The target is a rubrerythrin diiron-binding domain-containing protein from Pseudomonadota. Its sequence: MSNHRLQALKKALQLEHDGMAFYAASMNKSTSEIGRRMFDYLKKSEKGHIKRISEIYHSLEQSNDWPAPPAITEDMETERKSIFTDALNQITRQQKLDTDDLSALKQAAEFERKGEHFYSEQATSAQDPFEKAFYQQLALEEELHLRAIEDSILMLEDPQGFFAQYEKGTLAG

The site lies across the target's helices, and the starting design is this 75-residue minibinder: MSAREEFEARVEALRELMREFPDEGDIDALYSVFLEWLRDMYRELFPSEEDRRFAKEELEELAREVRELIEEIRR

Predicted structure:
């Protein structure tokens, strides 16, 4: 037992709440359907994290045992890939994600970087295997969001560079 | 985004969480984290007396919503 665990979870809740609020505001300001879809997905992902963190926080207040993490499903990965693949295709055809969405995506990358870094640090310092696995899962999810956001930014700023990487990956795959 | 807009976005996110997770997680923990964030950021978010008055009214409304929800869960 340690106050450190509860303080780390409080910090996690703060980071996730900040991100959720930002994504909700970005979704409402976006004038493109695909921009709104991307920010809605990121908002919903932050909500899911908040639920998981809150459940653990409550559990630790009642006992000192870190609960076993739920299994990660392939459905979550498939949904993320579909939304961001659709976003990239939409950008290619319409070029509607302009400076407002680009600015919001750059800020989103900073939120995801900050979250990934925090969760990686918590995973590294955790001694309990369930606690370590929990933070490793969150760090991975934040990293996957960051990579998808960075691809969207690259497509907006350097589509020739993006298509070179996309074609290479397709041929290799 | 102005300080008022940042505060409003966080309040609205908390309201959404309370509506969707009334039986899961600890609403008190989420509210406590929000109040700690507010305390740390207070002067940056509400530099004027008018902004502080607005924030007080909004916080009182949020506190009522939290209390009502907790009472519903504990019945």
């Amino acid at each position: 037992m340690s106050n450190h665990r509860l303080q780390a979870l409080k910090k996690a809740l703060q980071l996730e709440h900040d991100g959720m609020a930002f994504y909700a505001a970005s979704m409402n300001k976006s004038t493109s359907e695909i921009g709104r879809r991307m920010f809605d997905y990121l908002k919903k992902s932050e909500k899911g994290h908040i639920k998981r963190i809150s459940e653990i926080y409550h559990s630790l207040e009642q006992s000192n045992d870190w609960p076993a993490p739920p299994a990660i499903t392939e459905d979550m990965e498939t949904e993320r890939k579909s939304i961001f693949t659709d976003a990239l295709n939409q950008i290619t055809r319409q070029q509607k994600l302009d400076t407002d969405d680009l600015s919001a995506l750059k800020q989103a990358a900073e939120f995801e970087r900050k979250g990934e870094h925090f969760y990686s640090e918590q995973a590294t310092s955790a001694q309990d295997p369930f606690e370590k696995a929990f933070y490793q899962q969150l760090a991975l999810e934040e990293e996957l969001h960051l990579r998808a956001i960075e691809d969207s930014i690259l497509m907006l700023e350097d589509p020739q560079g993006f298509f070179a990487q996309y074609e290479k990956g397709t041929l290799a795959g | 985004m102005s300080a008022r807009e940042e505060f409003e976005a966080r309040v609205e996110a908390l309201r959404e969480l309370m509506r969707e997770f009334p039986d899961e997680g600890d609403i008190d923990a989420l509210y406590s984290v929000f109040l700690e964030w507010l305390r740390d950021m207070y002067r940056e978010l509400f530099p004027s007396e008018e902004d502080r008055r607005f924030a007080k009214e909004e916080l009182e409304e949020l506190a009522r919503e939290v209390r009502e929800l907790i009472e519903e869960i504990r019945r």

Every structure and outcome here is computed, with binding judged from predicted interfaces rather than measured.

At the site, the target's hydrophobic L13, M20, A21, I50 and Y57 mingle with polar Q14, H17 and D18 and the lysines K10, K43, K47 and K51. The binder meets them with its first two helices and the connecting loop. Substitutions always refer to the binder. Each mutant is made from, and compared with, the working design: the best so far, initially the starting sequence.

Problem: Is D40->R predicted to improve binding, or is it a liability?

Solution: It's a predicted liability. Binder D40, on helix 2, has no steady partner on the target, yet with arginine the binder cannot be placed reliably. The contacts don't explain why.

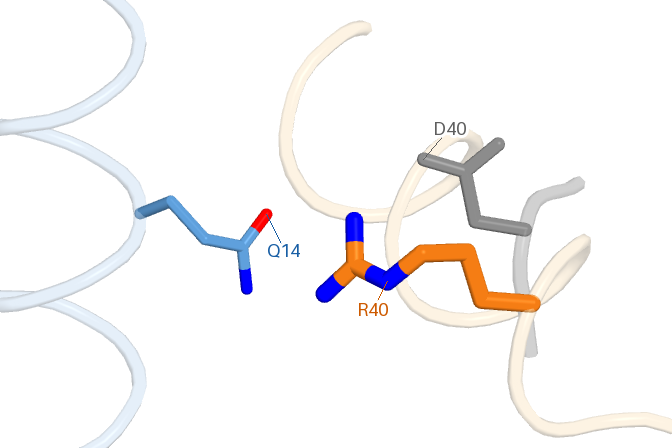
D40->R near target Q14, with the old side chain gray, the new one orange and the target residue blue. Here and below, any dashes link polar atoms that lie close in one sampled model; the text goes by what most predictions agree on, which may be fewer bonds.

Problem: Would swapping the working design for the F21->Y mutant improve predicted binding?

Solution: No, it's a setback. The binder's loop residue F21 rests against target K47 and K51, whereas the mutant has no dependable binding position. The added hydroxyl may sit poorly against the lysines' hydrocarbon stems.

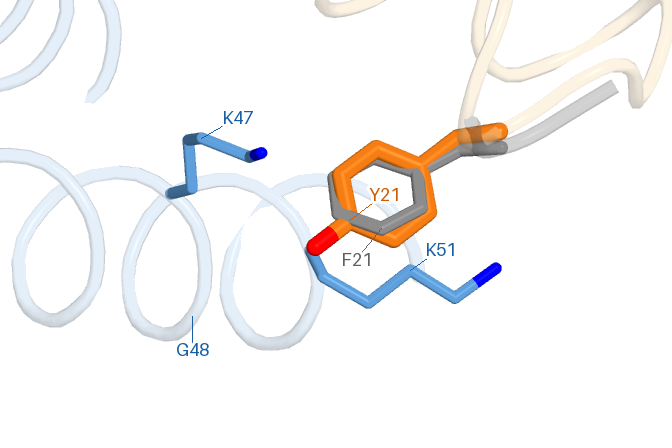
F21->Y with target K47, G48 and K51.

Problem: Is L17->F an upgrade?

Solution: No, a predicted downgrade. Binder L17, on helix 1, nestles against target M20, K47 and I50. With phenylalanine the complex becomes uncertain, perhaps because a rigid ring is too bulky for this patch.

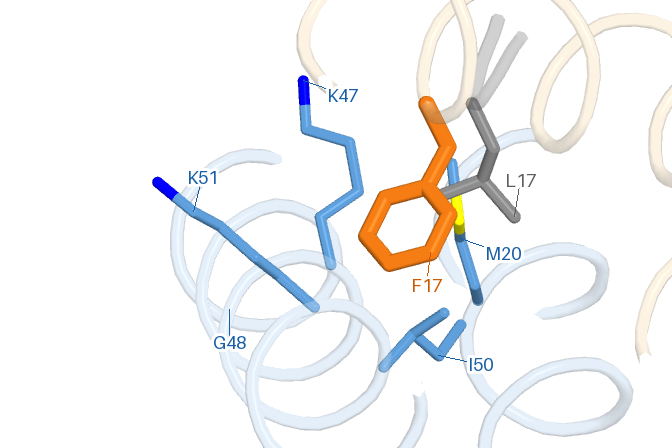
L17->F, overlaid on the earlier pose, with target M20, K47 and I50.

Problem: What happens to predicted affinity when E20->S is introduced?

Solution: It falls. Binder E20, on helix 1, lies against target K47 and forms a salt bridge with it. Serine is short and uncharged, so losing that pairing probably explains why the mutant finds no convincing placement.

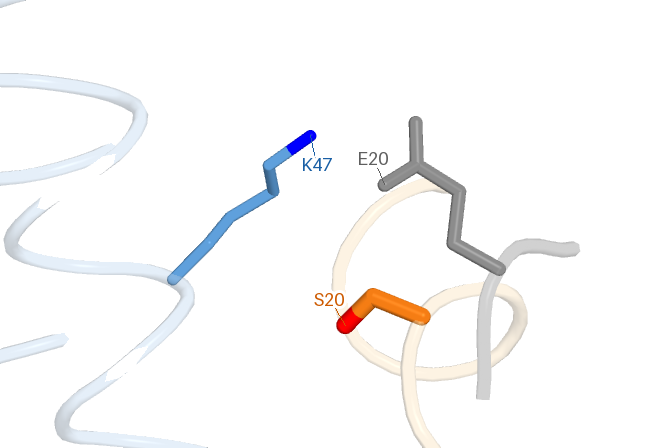
E20->S, overlaid on the earlier pose, with target K47.

Problem: What does L17->Q/E20->R/V33->I do to the binder's modelled affinity?

Solution: It lowers it, and the bound arrangement becomes unclear. Glutamine brings polarity to the patch around target M20 and I50, arginine puts a like charge near target K47, and isoleucine enlarges a helix 2 residue touching target K10, L13 and Q14. Any of these could contribute.

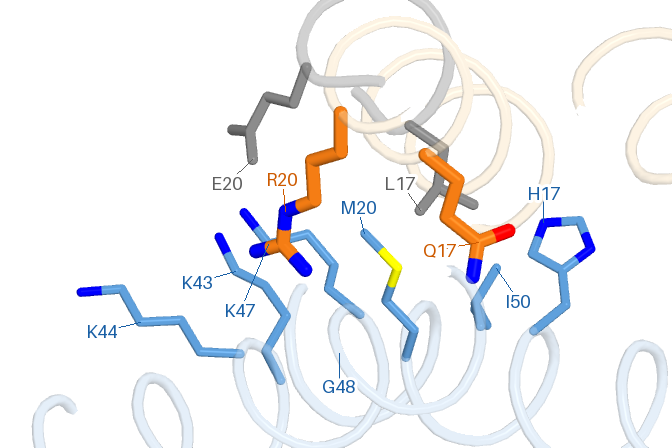
L17->Q/E20->R, overlaid on the earlier pose, with target M20, K47 and I50.

Problem: G25->Y/A29->F/W37->Q: keep or toss, binding-wise?

Solution: Keep; predicted binding improves greatly. All three sit on helix 2. Where glycine has no lasting contact, Y25 leans on target H58 and hydrogen-bonds to target E61. Alanine reaches only target Y57, while F29 also covers target L13 and S54. Q37 retains tryptophan's contact with target Q14 and adds a hydrogen bond to target D18. Broader packing and better polar pairing may both help, though the credit cannot be divided. This mutant becomes the working design.

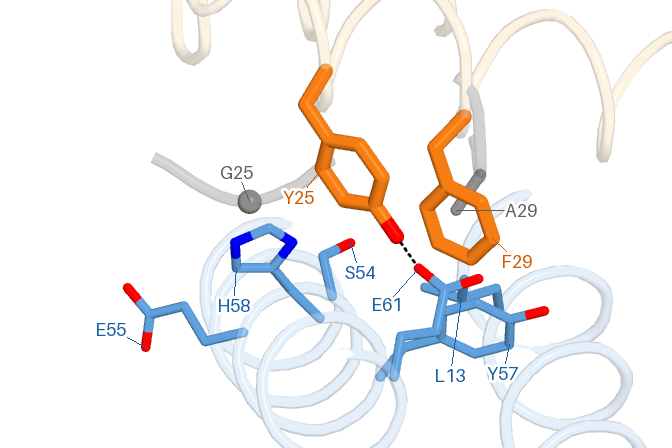
G25->Y/A29->F with target L13, S54, Y57, H58 and E61.

Problem: Is A9->G/R10->F/F29->Y expected to improve binding, or is it a liability?

Solution: It's a severe predicted liability, leaving no trustworthy bound structure. On helix 1, binder A9 touches target A21, while R10 makes a backbone hydrogen bond with target H17 and a salt bridge with target D18. Glycine may loosen the helix, phenylalanine cannot replace the charge, and tyrosine adds a hydroxyl near target L13. Their separate effects are unknown.

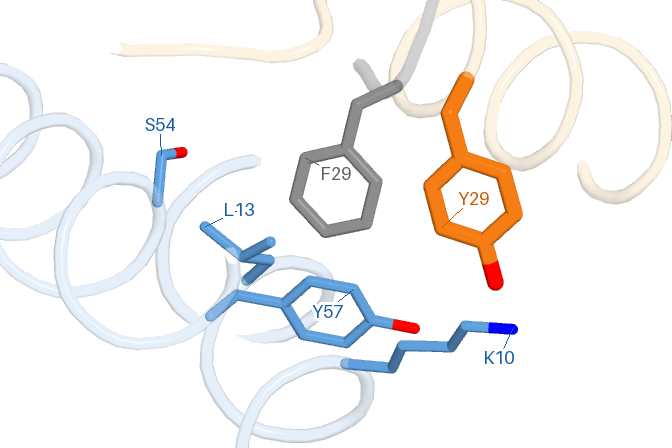
F29->Y, overlaid on the earlier pose, with target L13, S54 and Y57.

Problem: Would swapping the working design for L14->E/E16->W/Q37->I improve our predicted hit?

Solution: No, it's a major setback, with the binder's placement in doubt. On helix 1, L14 grazes target H17, and E16 lies against target M20 while forming salt bridges with target K43 and K47. Tryptophan cannot make those bridges, isoleucine cannot hydrogen-bond to target D18, and glutamate puts charge where leucine was. Lost polar pairing is plausible, but no substitution is isolated.

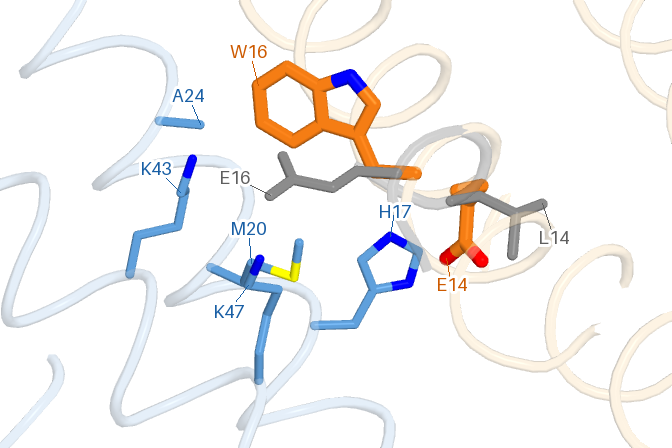
L14->E/E16->W, overlaid on the earlier pose, with target H17, M20, K43 and K47.

Problem: Is F21->L/F29->L/V33->M an upgrade?

Solution: No, a large predicted downgrade. Binder L21 still meets target K51, but L29 holds only target Y57, giving up L13 and S54. Binder M33 keeps target L13 and trades Q14 for K10. Packing along helix 2 seems to suffer, although the responsible substitution cannot be singled out.

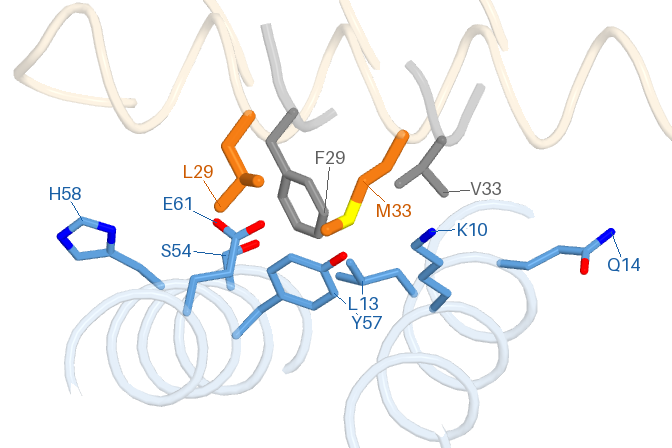
F29->L/V33->M with target K10, L13, Q14, S54 and Y57.

Problem: What happens to computed affinity when V33->F is introduced?

Solution: It falls sharply. Binder V33 sits against target L13 and Q14, and phenylalanine touches both plus target K10. The ring may be too large for the space between the helices: touching more residues need not mean fitting better.

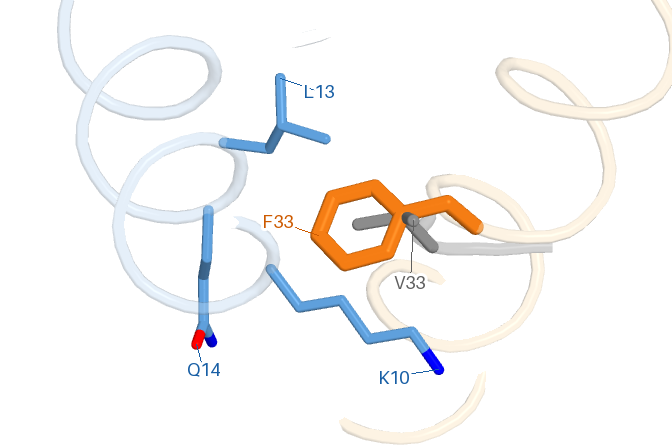
V33->F with target K10, L13 and Q14.

Problem: What does Q37->N do to the binder's predicted affinity?

Solution: Nothing meaningful; it holds steady. Asparagine preserves both the packing with target Q14 and the hydrogen bond to target D18, suggesting that the amide matters more than its exact reach. The working design retains Q37.

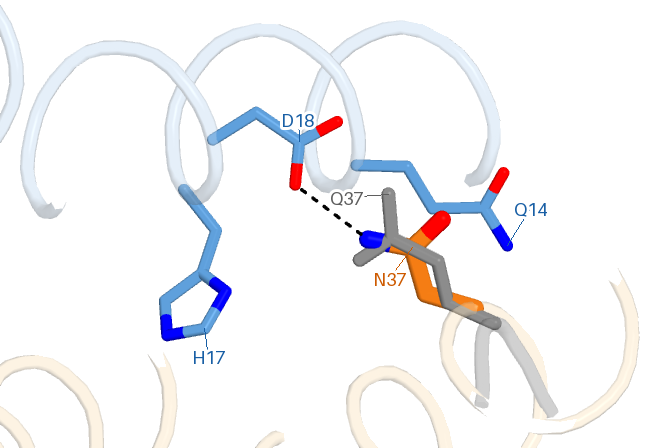
Q37->N with target Q14, H17 and D18.

Problem: R10->K: keep or toss, binding-wise?

Solution: Either; predicted binding is essentially unaffected. Lysine maintains the backbone hydrogen bond with target H17 and the salt bridge with target D18, and adds a contact with target A21. Either positive side chain appears to serve, and R10 stays.

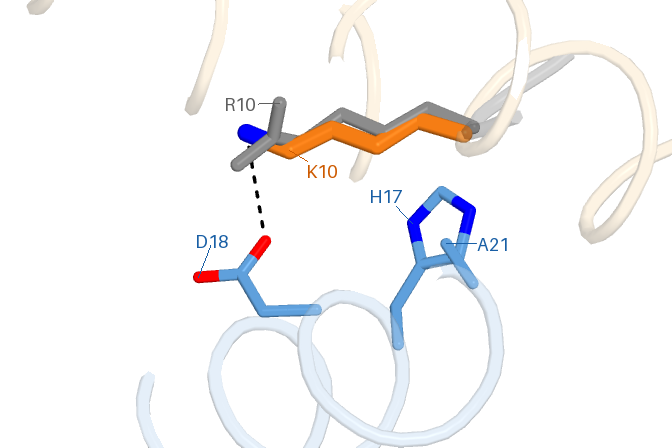
R10->K with target H17, D18 and A21.

Problem: Does V33->L improve modelled binding, or is it a liability?

Solution: It's a liability in the prediction. Leucine stays on target L13 but exchanges target Q14 for K10. Taken with the phenylalanine mutant, this suggests that compact valine fits here better than larger hydrophobic side chains.

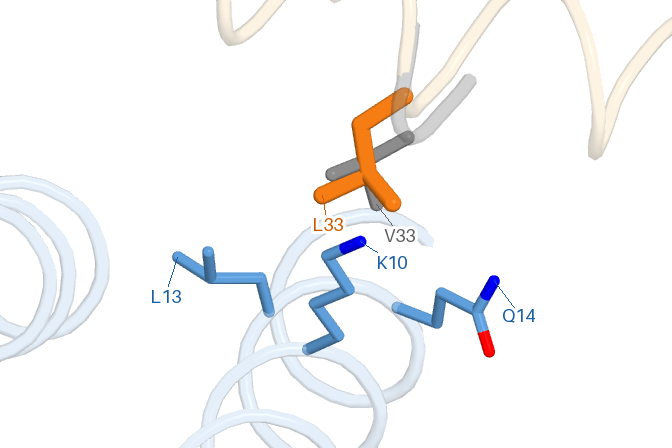
V33->L with target K10, L13 and Q14.

Problem: Would swapping the working design for the F29->L mutant improve predicted binding?

Solution: Yes, it's an improvement, and this becomes the working design. Leucine covers target L13, S54 and Y57, just as phenylalanine does. Nearby, binder D26 gains a salt bridge with target K51, and binder L30 settles against target L13 and I50. The smaller side chain may let helix 2 seat more snugly. The earlier loss with F21->L/F29->L/V33->M therefore probably comes from the other substitutions or from the combination.

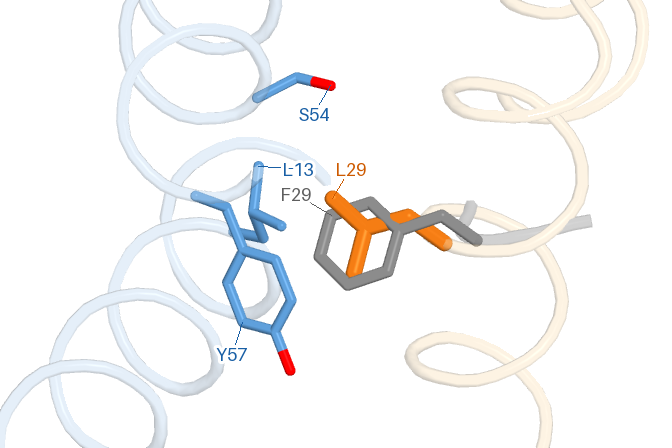
F29->L with target L13, S54 and Y57.

Problem: Is D26->E an upgrade?

Solution: No, more of a predicted sidegrade. At this helix 2 position, both acids form a salt bridge with target K51 and a hydrogen bond to target S54. The longer glutamate also lies against both, while binder L14 loses contact with target H17. The preserved polar pairing may be what counts, and D26 stays.

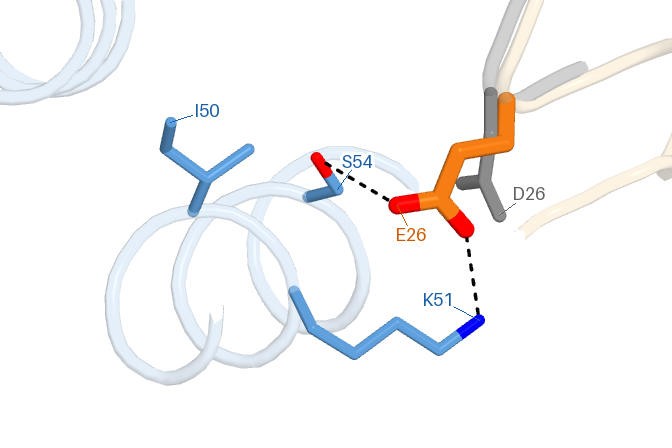
D26->E with target I50, K51 and S54.

Problem: What happens to expected affinity when Q37->G is introduced?

Solution: It falls steeply. Glycine only brushes target Q14 and loses the hydrogen bond to target D18, and a new contact between binder F21 and target K47 does not compensate. The missing amide is a likely cause, and glycine may also weaken helix 2.

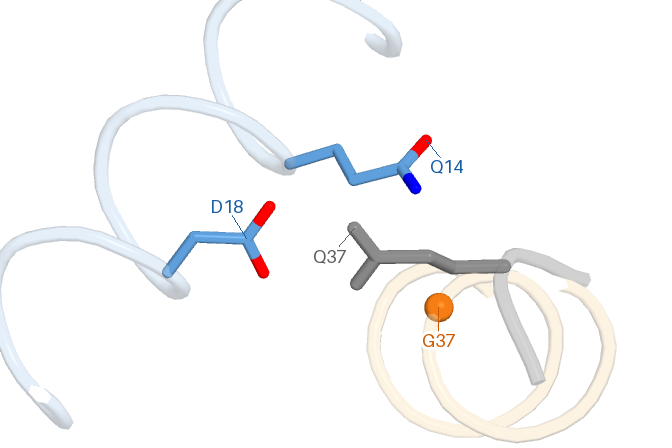
Q37->G with target Q14 and D18.

Problem: What does F21->M/L30->V/F34->Y do to the binder's computed affinity?

Solution: It lowers it greatly. Binder F21 rests on target K51, whereas methionine merely skims target I50, K51 and S54. On helix 2, valine replaces leucine's packing against target L13 and I50 with glancing contacts at I50 and S54. Binder Y34 keeps phenylalanine's contact with target H17, adds target L13 and Q14, and hydrogen-bonds to the L13 backbone.

Elsewhere, binder E20 gains a salt bridge to target K51 as binder D26 loses its own. Binder Q37 gains hydrogen bonds to target H17 and the Q14 backbone, while binder L14 and E16 lose packing with target H17 and K47, respectively. Looser packing may outweigh the new bonds, but no single substitution can be blamed.

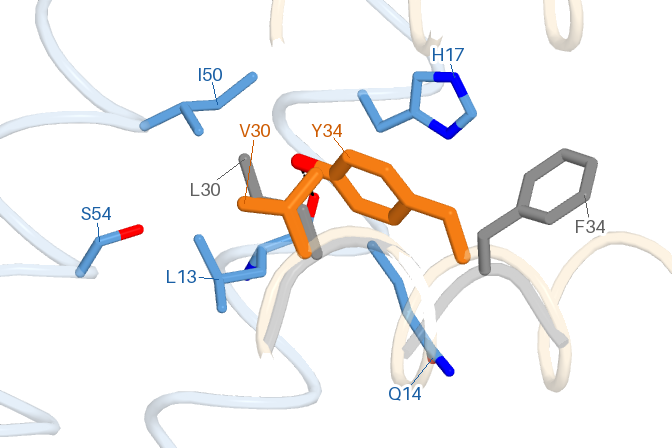
L30->V/F34->Y with target L13, Q14, H17, I50 and S54.

The best design overall carries G25->Y/A29->L/W37->Q and is predicted to bind far better than the start, with a confidently modelled interface. Its sequence: MSAREEFEARVEALRELMREFPDEYDIDLLYSVFLEQLRDMYRELFPSEEDRRFAKEELEELAREVRELIEEIRR

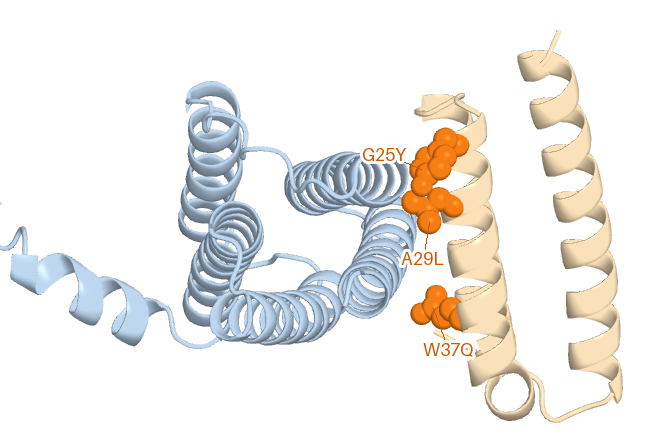
The final complex, with the target pale blue, the binder pale orange and side chains that differ from the start as orange spheres.

The predictions favor closely fitted hydrophobic side chains at the center: binder L17 against target M20 and I50, binder L29 against target L13, S54 and Y57, binder L30 against target L13 and I50, and binder V33 against target L13 and Q14. The binder's aromatic F21, Y25 and F34 rest on target K51, H58 and H17, respectively, though Y25 and F34 are never tested alone.

Around that center, they favor complementary polar groups. The binder's acids at 16, 20, 26 and 36 pair with the target's lysines, and either acid serves at 26. Target D18 is met by arginine or lysine at binder position 10 and by glutamine or asparagine at 37.

They argue against extra bulk at binder positions 17 and 33, tyrosine at 21, arginine at 40, and stripping the acid from 20 or the amide from 37.